# Fitting a Helical Minibinder to a DUF1840 Protein

How do you cover a patch of nonpolar side chains when charged ones sit right beside it? Burying hydrocarbon is favorable, but taking water away from a charge is costly unless a partner replaces it. This is the problem posed by our target, a DUF1840 domain-containing protein from Pseudomonadota, whose site mixes leucines and prolines with aspartates and arginines.

Here is the target: MLVTFRTPAYADIMMFGDIAVQLLKLMGHSGTVPGALLAEDIPEALDRLKKAIAAQPAAVPEQEKKDRDNEEEEEEDKETEPPVSLAHRALPLIELLTAAAAARCDVLWDR

And here is our starting minibinder, 67 residues long: SNDDYMSPKERAKLVKEIYKIIMELKKKGDDEADTYLKILIHMAKKALARMLRILYDIVKRFLKELQ

Co-folded model of the target and the binder:
């Protein structure tokens, strides 16, 4: 399942739904999908997200490997190994939120 | 259908439909209904046709999930 974040201020950002919900909760949001964030609430949400990411060590929520979702785990055959950190996965969303805050634009997300 | 363009008449109709759905969500106790209303106002003022369609889809999904 993919979640897409949208704002007039930036390109759309897509990520896996489990990661999206985790990041939203670090922002102080309930983590509902679909959902929305008012432009005026973005600065606080962004600060919370950055602080939460900085407080997390290398413990990565890793995989949907055990959920087995669909079919092949060979979809990432070439790049299987090092798990991407939560901080790395958060960077595109942080950029989107930064642009939206600067432009005073709301943010929507849906699957 | 043209996502980048929306006539003023089509926009007014869509805004009205979104508003009706938001008010139904509010009656059913949705805690974010007021947030959706503020976003609707922002998007209607900015004539953002694509974002209005996205908001419509979002609030329809929420209403459907409330049965």

All the structures and effects on binding that follow are computed by a model, and none is measured at the bench.

## 1. L55I

We assess the L55I variant, and the predicted verdict is detrimental. The binder's Leu55, in helix 3, only grazes target Leu108, yet with isoleucine the binder can no longer be placed reliably. So light a contact hardly explains that, though branching next to the backbone may suit this helix poorly. We keep leucine.

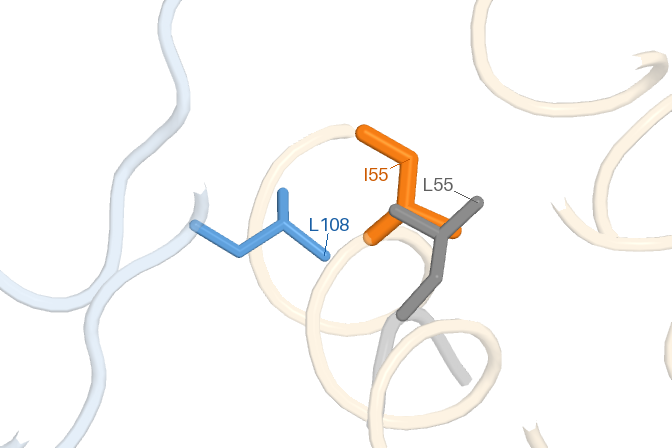
L55I beside target Leu108, with the old side chain in gray, the new one in orange and the target in blue. Throughout, dashed lines are the polar contacts of just the one model drawn; the text follows the consensus of the predictions, so the two can differ.

## 2. E32R

Introduce E32R and what you get is essentially no shift in predicted binding. Glu32, in binder helix 2, brushes target His29, Ser30 and Thr32, while arginine finds no lasting partner. Tolerance of a charge reversal suggests a peripheral position. Glu32 stays.

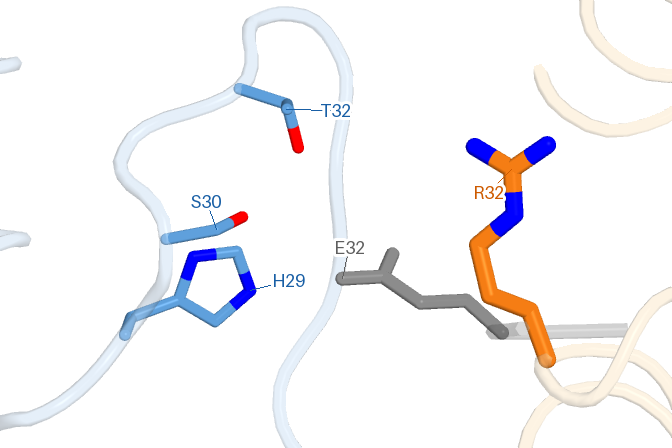
E32R with target His29, Ser30 and Thr32.

## 3. T35Q and I39R

The binder bearing T35Q and I39R falls far below the best design so far in predicted binding. In helix 2, Thr35 rests on target Leu38, and Ile39 lies against target Leu38, Asp106 and Leu108. With both replaced, no dependable complex emerges. The longer side chains may not fit, but we cannot divide the blame, and we take neither forward.

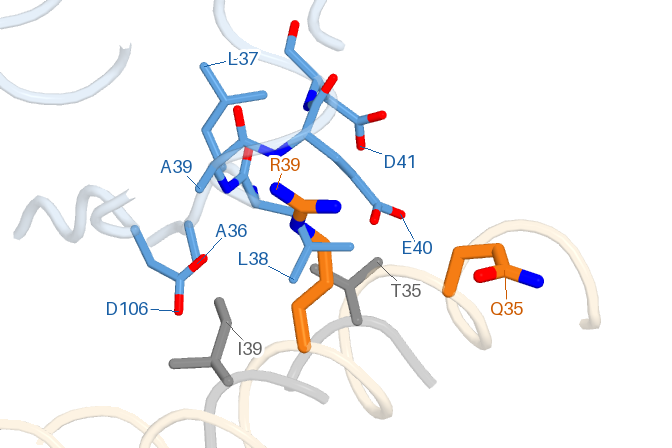
T35Q and I39R laid onto the earlier pose, near target Leu38, Glu40 and Asp106.

## 4. E32N and M51K

For the variant with E32N and M51K, the computed verdict is severely detrimental. Binder Glu32 makes only glancing contacts, whereas Met51, in helix 3, nestles among target Arg6, Thr7, Pro8 and Leu108. The variant's placement is uncertain. I suspect the lysine, which brings a positive charge to a largely nonpolar spot beside an arginine, but this pair does not isolate it. Both are dropped.

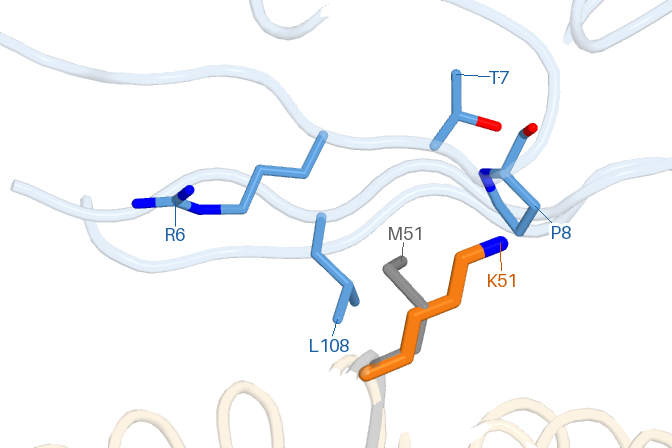
M51K laid onto the earlier pose, with target Arg6, Thr7, Pro8 and Leu108.

## 5. F62I

Introduce F62I and you get a large improvement in predicted binding. Near the end of binder helix 3, both phenylalanine and isoleucine lie against target Pro34. What changes is elsewhere: binder Leu55 now settles onto target Leu108. Perhaps losing the bulky ring lets the helix seat more closely. This becomes the best design so far.

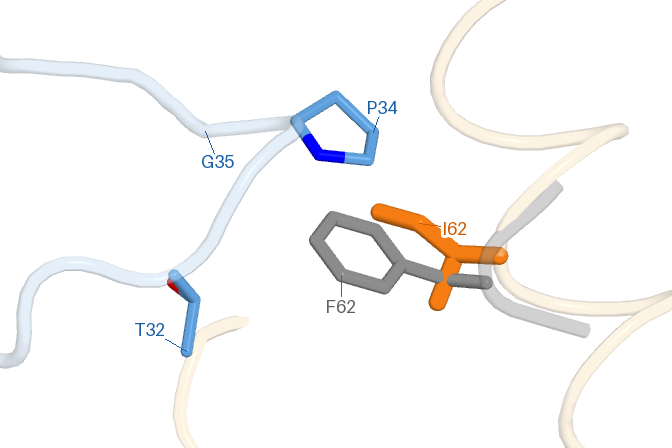
F62I with target Thr32, Pro34 and Gly35.

## 6. Y36V and I39K

The binder bearing Y36V and I39K is predicted to underperform the best design so far by a wide margin. In helix 2, Tyr36 covers target Ala36, and Ile39 meets target Leu38, Asp106 and Leu108. Afterwards the model cannot settle on an arrangement. Losing the ring, crowding in a long lysine, or both could be responsible. We keep neither replacement.

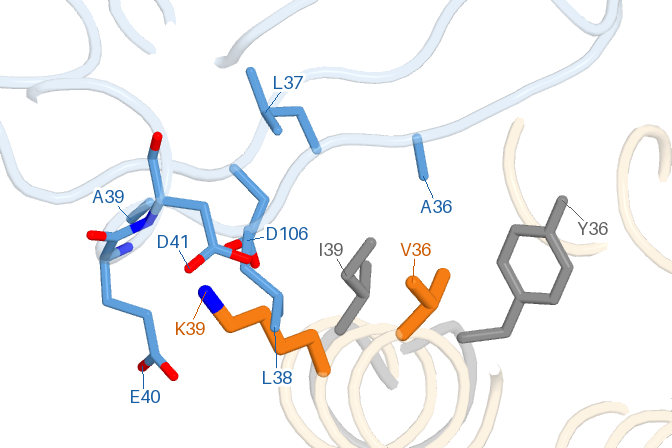
Y36V and I39K laid onto the earlier pose, near target Ala36, Leu38 and Asp106.

## 7. I39F

We assess I39F, and the modelled verdict is strongly detrimental. The binder's Ile39 fits against target Leu38, Asp106 and Leu108, but phenylalanine leaves the docking in doubt. Both side chains are hydrophobic, so the likely trouble is a lack of room. We set it aside.

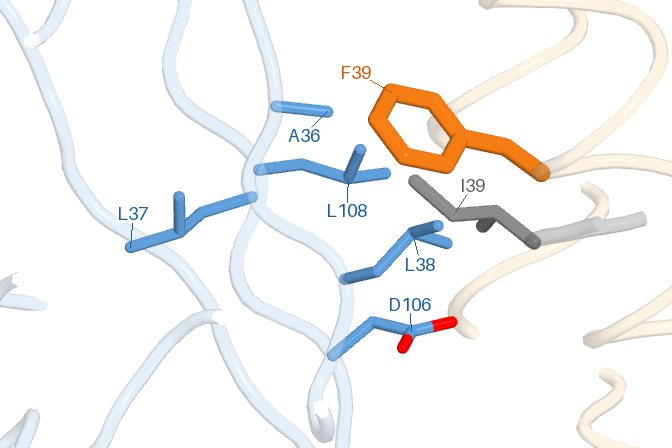
I39F among target Ala36, Leu38, Asp106 and Leu108.

## 8. D57R and R61E

Introduce D57R with R61E and predicted binding improves. Beforehand, in binder helix 3, Asp57 has no consistent partner and Arg61 sits near the similarly charged target Arg111. Now Glu61 forms a salt bridge with that arginine and leans on target Pro34. Binder Arg57 pairs with target Asp110, although it also approaches target Arg6. Better charge matching probably explains the gain, but we cannot credit either replacement alone. Both enter the best design so far.

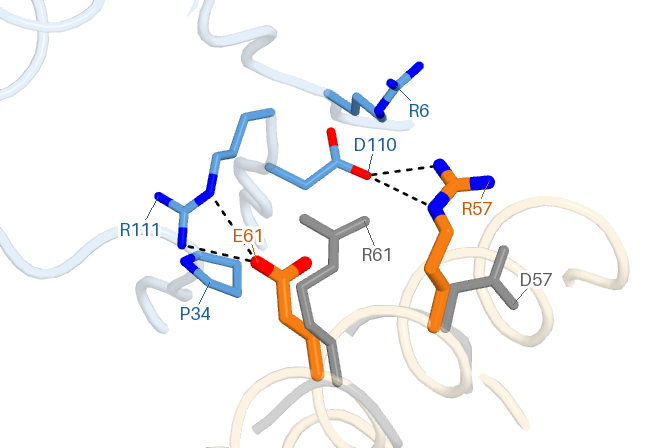
D57R and R61E with target Arg6, Pro34, Asp110 and Arg111.

## 9. E65Q

The binder bearing E65Q performs like the best design so far in the prediction. Glu65, at the end of helix 3, has a salt bridge to target Arg111, while glutamine merely skims target Val33, Pro34 and Arg111. That bridge may be worth little because water competes for it. We retain glutamate.

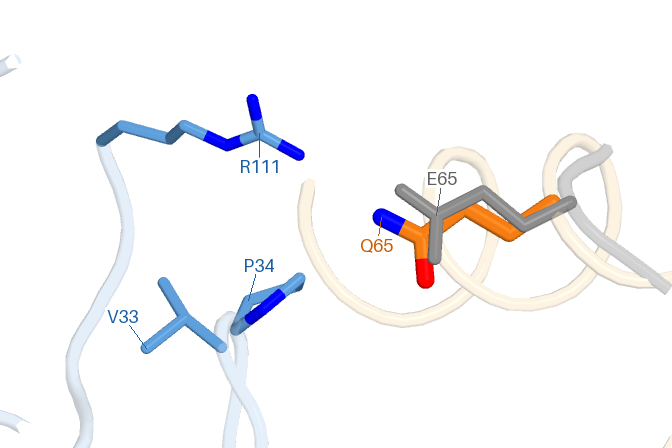
E65Q with target Val33, Pro34 and Arg111.

## 10. I62L

For I62L, the computed verdict is inconsequential. Leucine in binder helix 3 sits against target Pro34 just as isoleucine does. The position appears to prefer a medium aliphatic side chain to phenylalanine, wherever the branch falls. Ile62 stays.

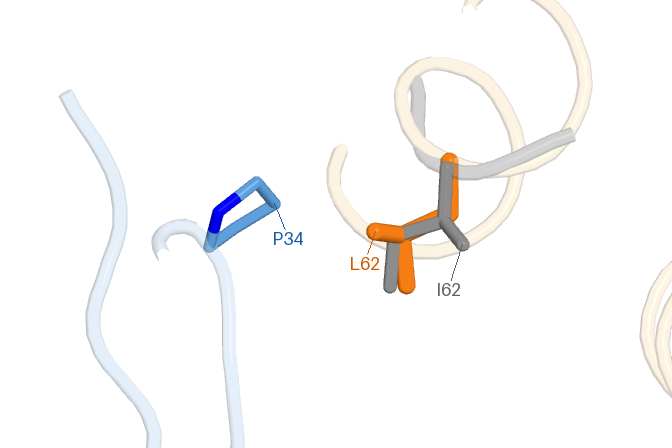
I62L beside target Pro34.

## 11. I39A

Introduce I39A and what you get is better predicted binding. In binder helix 2, Ile39 presses on target Ala36, Leu38, Asp106 and Leu108, while alanine only just reaches Leu38 and Asp106. Meanwhile binder Thr35 gains contact with target Ala36, and binder Met51 loses contact with target Arg6.

Why would a smaller side chain help? Taken with the phenylalanine result, it suggests that even isoleucine crowds this spot. Ala39 joins the best design so far.

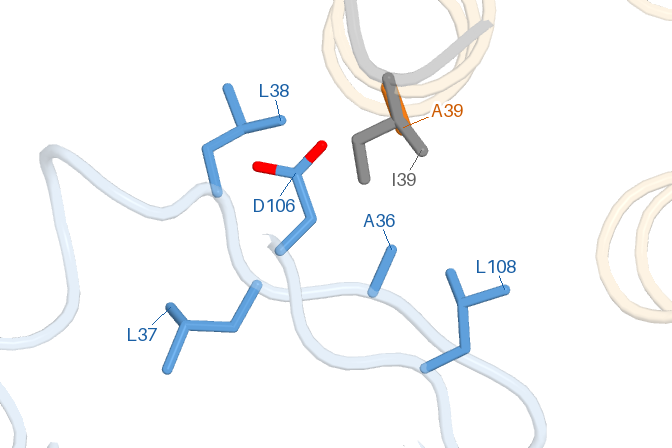
I39A among target Ala36, Leu38, Asp106 and Leu108.

## 12. T35I and H42R

The binder bearing T35I and H42R trails the best design so far badly in modelled binding. In helix 2, Thr35 lies on target Ala36 and Leu38, and His42 both touches and hydrogen-bonds to target Asp106. The variant has no trustworthy placement. Either replacement could upset this close fit, and both are discarded.

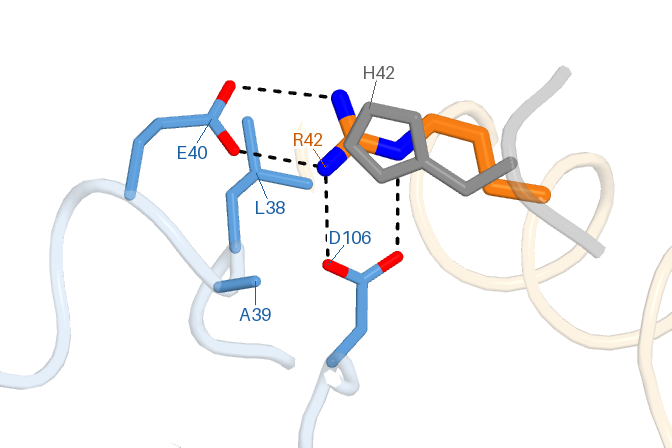
H42R with target Leu38, Ala39, Glu40 and Asp106.

## 13. E65D

We assess E65D, and the predicted verdict is inconsequential. The shorter acid in binder helix 3 gives up the salt bridge to target Arg111 and keeps only a faint contact. As with glutamine, the bridge looks dispensable. We stay with Glu65.

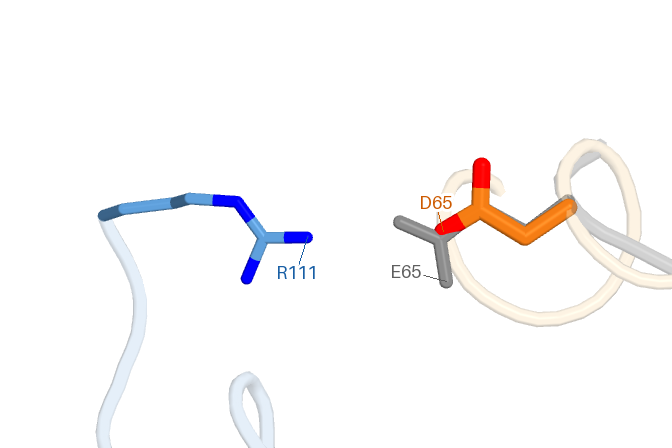
E65D beside target Arg111.

## 14. M43F

Introduce M43F and computed binding hardly moves. Met43, in binder helix 2, lies against target Leu108. Phenylalanine keeps that contact and adds target Asp106. There seems to be room for a ring here, but no reward for it, so methionine remains.

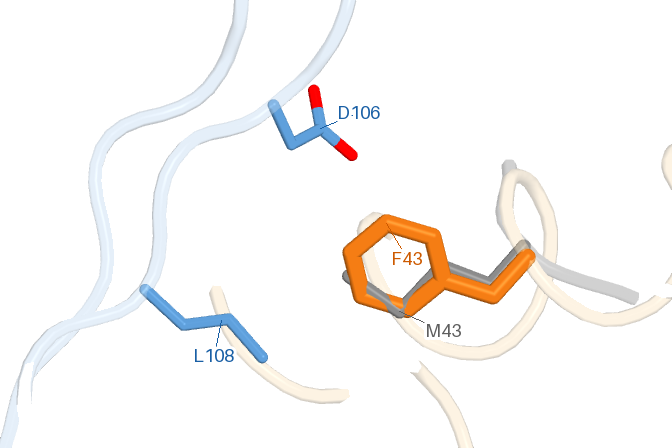
M43F with target Asp106 and Leu108.

## 15. I54T

The binder bearing I54T is predicted to do far worse than the best design so far. Ile54, in helix 3, fits against target Arg6 and Leu108, and with threonine the model loses confidence in the complex. Both residues branch next to the backbone, so the likely cost is trading hydrocarbon for a hydroxyl at a nonpolar contact. We keep isoleucine.

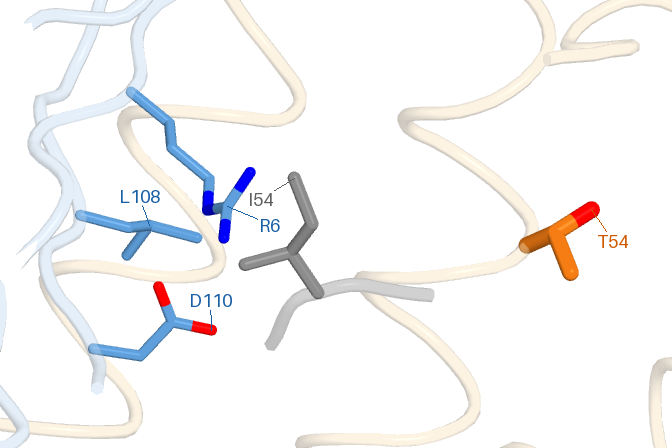
I54T laid onto the earlier pose, with target Arg6, Leu108 and Asp110.

## 16. H42R

For H42R alone, the computed verdict is strongly detrimental. In binder helix 2, histidine's hydrogen bond to target Asp106 gives way to salt bridges with target Glu40 and Asp106. That sounds attractive, but the whole binder shifts. Its Tyr36 picks up target Pro34, Gly35 and Leu108, while its Thr35 leaves target Ala36, its Leu48 leaves target Pro8, and its Arg50 moves away from target Arg6.

Arginine is probably too long to preserve the original fit, and it could account for design 12 without T35I. His42 stays.

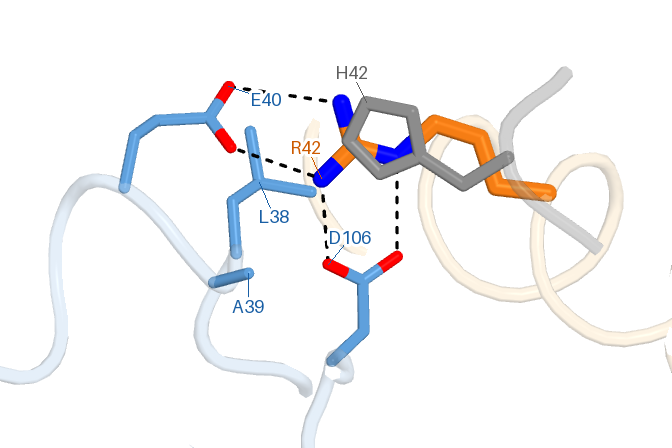
H42R near target Leu38, Ala39, Glu40 and Asp106.

## 17. R50H

Introduce R50H and you get no real shift in predicted binding. Arg50, in binder helix 3, forms a salt bridge with target Asp12 but also lies near target Arg6. Histidine holds no persistent contact, so an attraction and a repulsion may be disappearing together. We keep arginine.

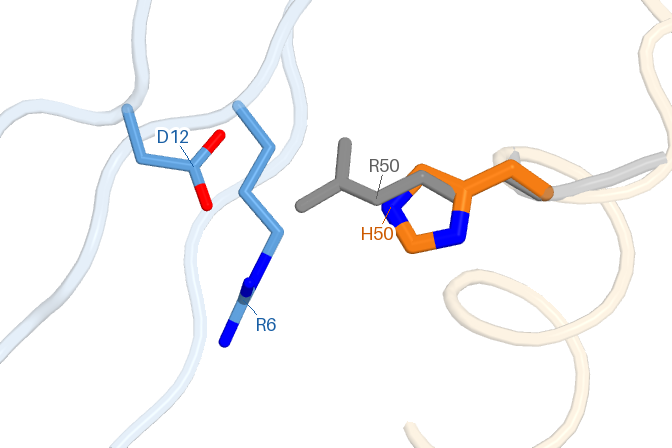
R50H with target Arg6 and Asp12.

## What this target wants

The best design overall carries I39A, D57R, R61E and F62I. It is predicted to bind far better than the start, and its interface is modelled with confidence.

Here is its sequence: SNDDYMSPKERAKLVKEIYKIIMELKKKGDDEADTYLKALIHMAKKALARMLRILYRIVKEILKELQ

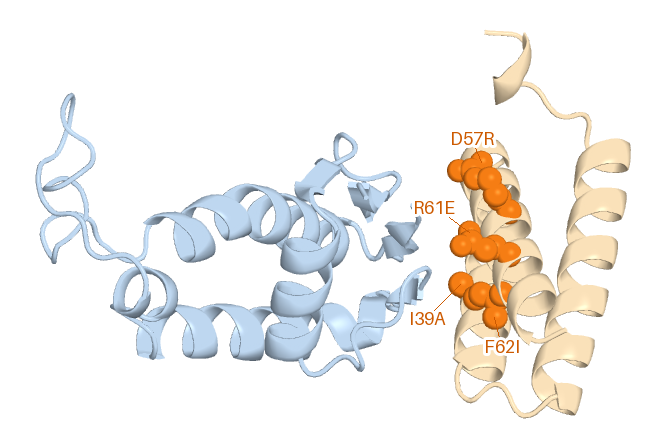
The final complex, with the target in pale blue, the binder in pale orange and the side chains that differ from the start as orange spheres.

First, the predictions favor a nonpolar center, with binder Met43, Met51, Ile54, Leu55 and Ile58 gathered around target Leu108. On the binder, position 43 also accepts phenylalanine, but threonine at 54 and isoleucine at 55 are disfavored, as lysine at 51 probably is. Against target Pro34, binder position 62 does better with isoleucine or leucine than with phenylalanine.

Second, they favor a close fit along binder helix 2: a small alanine at 39, facing target Leu38, and histidine at 42, hydrogen-bonded to target Asp106. Bulk at 39 and arginine at 42 are the things to avoid, even though that arginine adds salt bridges.

Finally, they favor matched charges at the edge, with binder Arg57 and Glu61 together facing target Asp110 and Arg111. Binder positions 32, 50 and 65 tolerate the replacements tried, so the predictions give little reason to pursue charge pairs there at the expense of the central fit.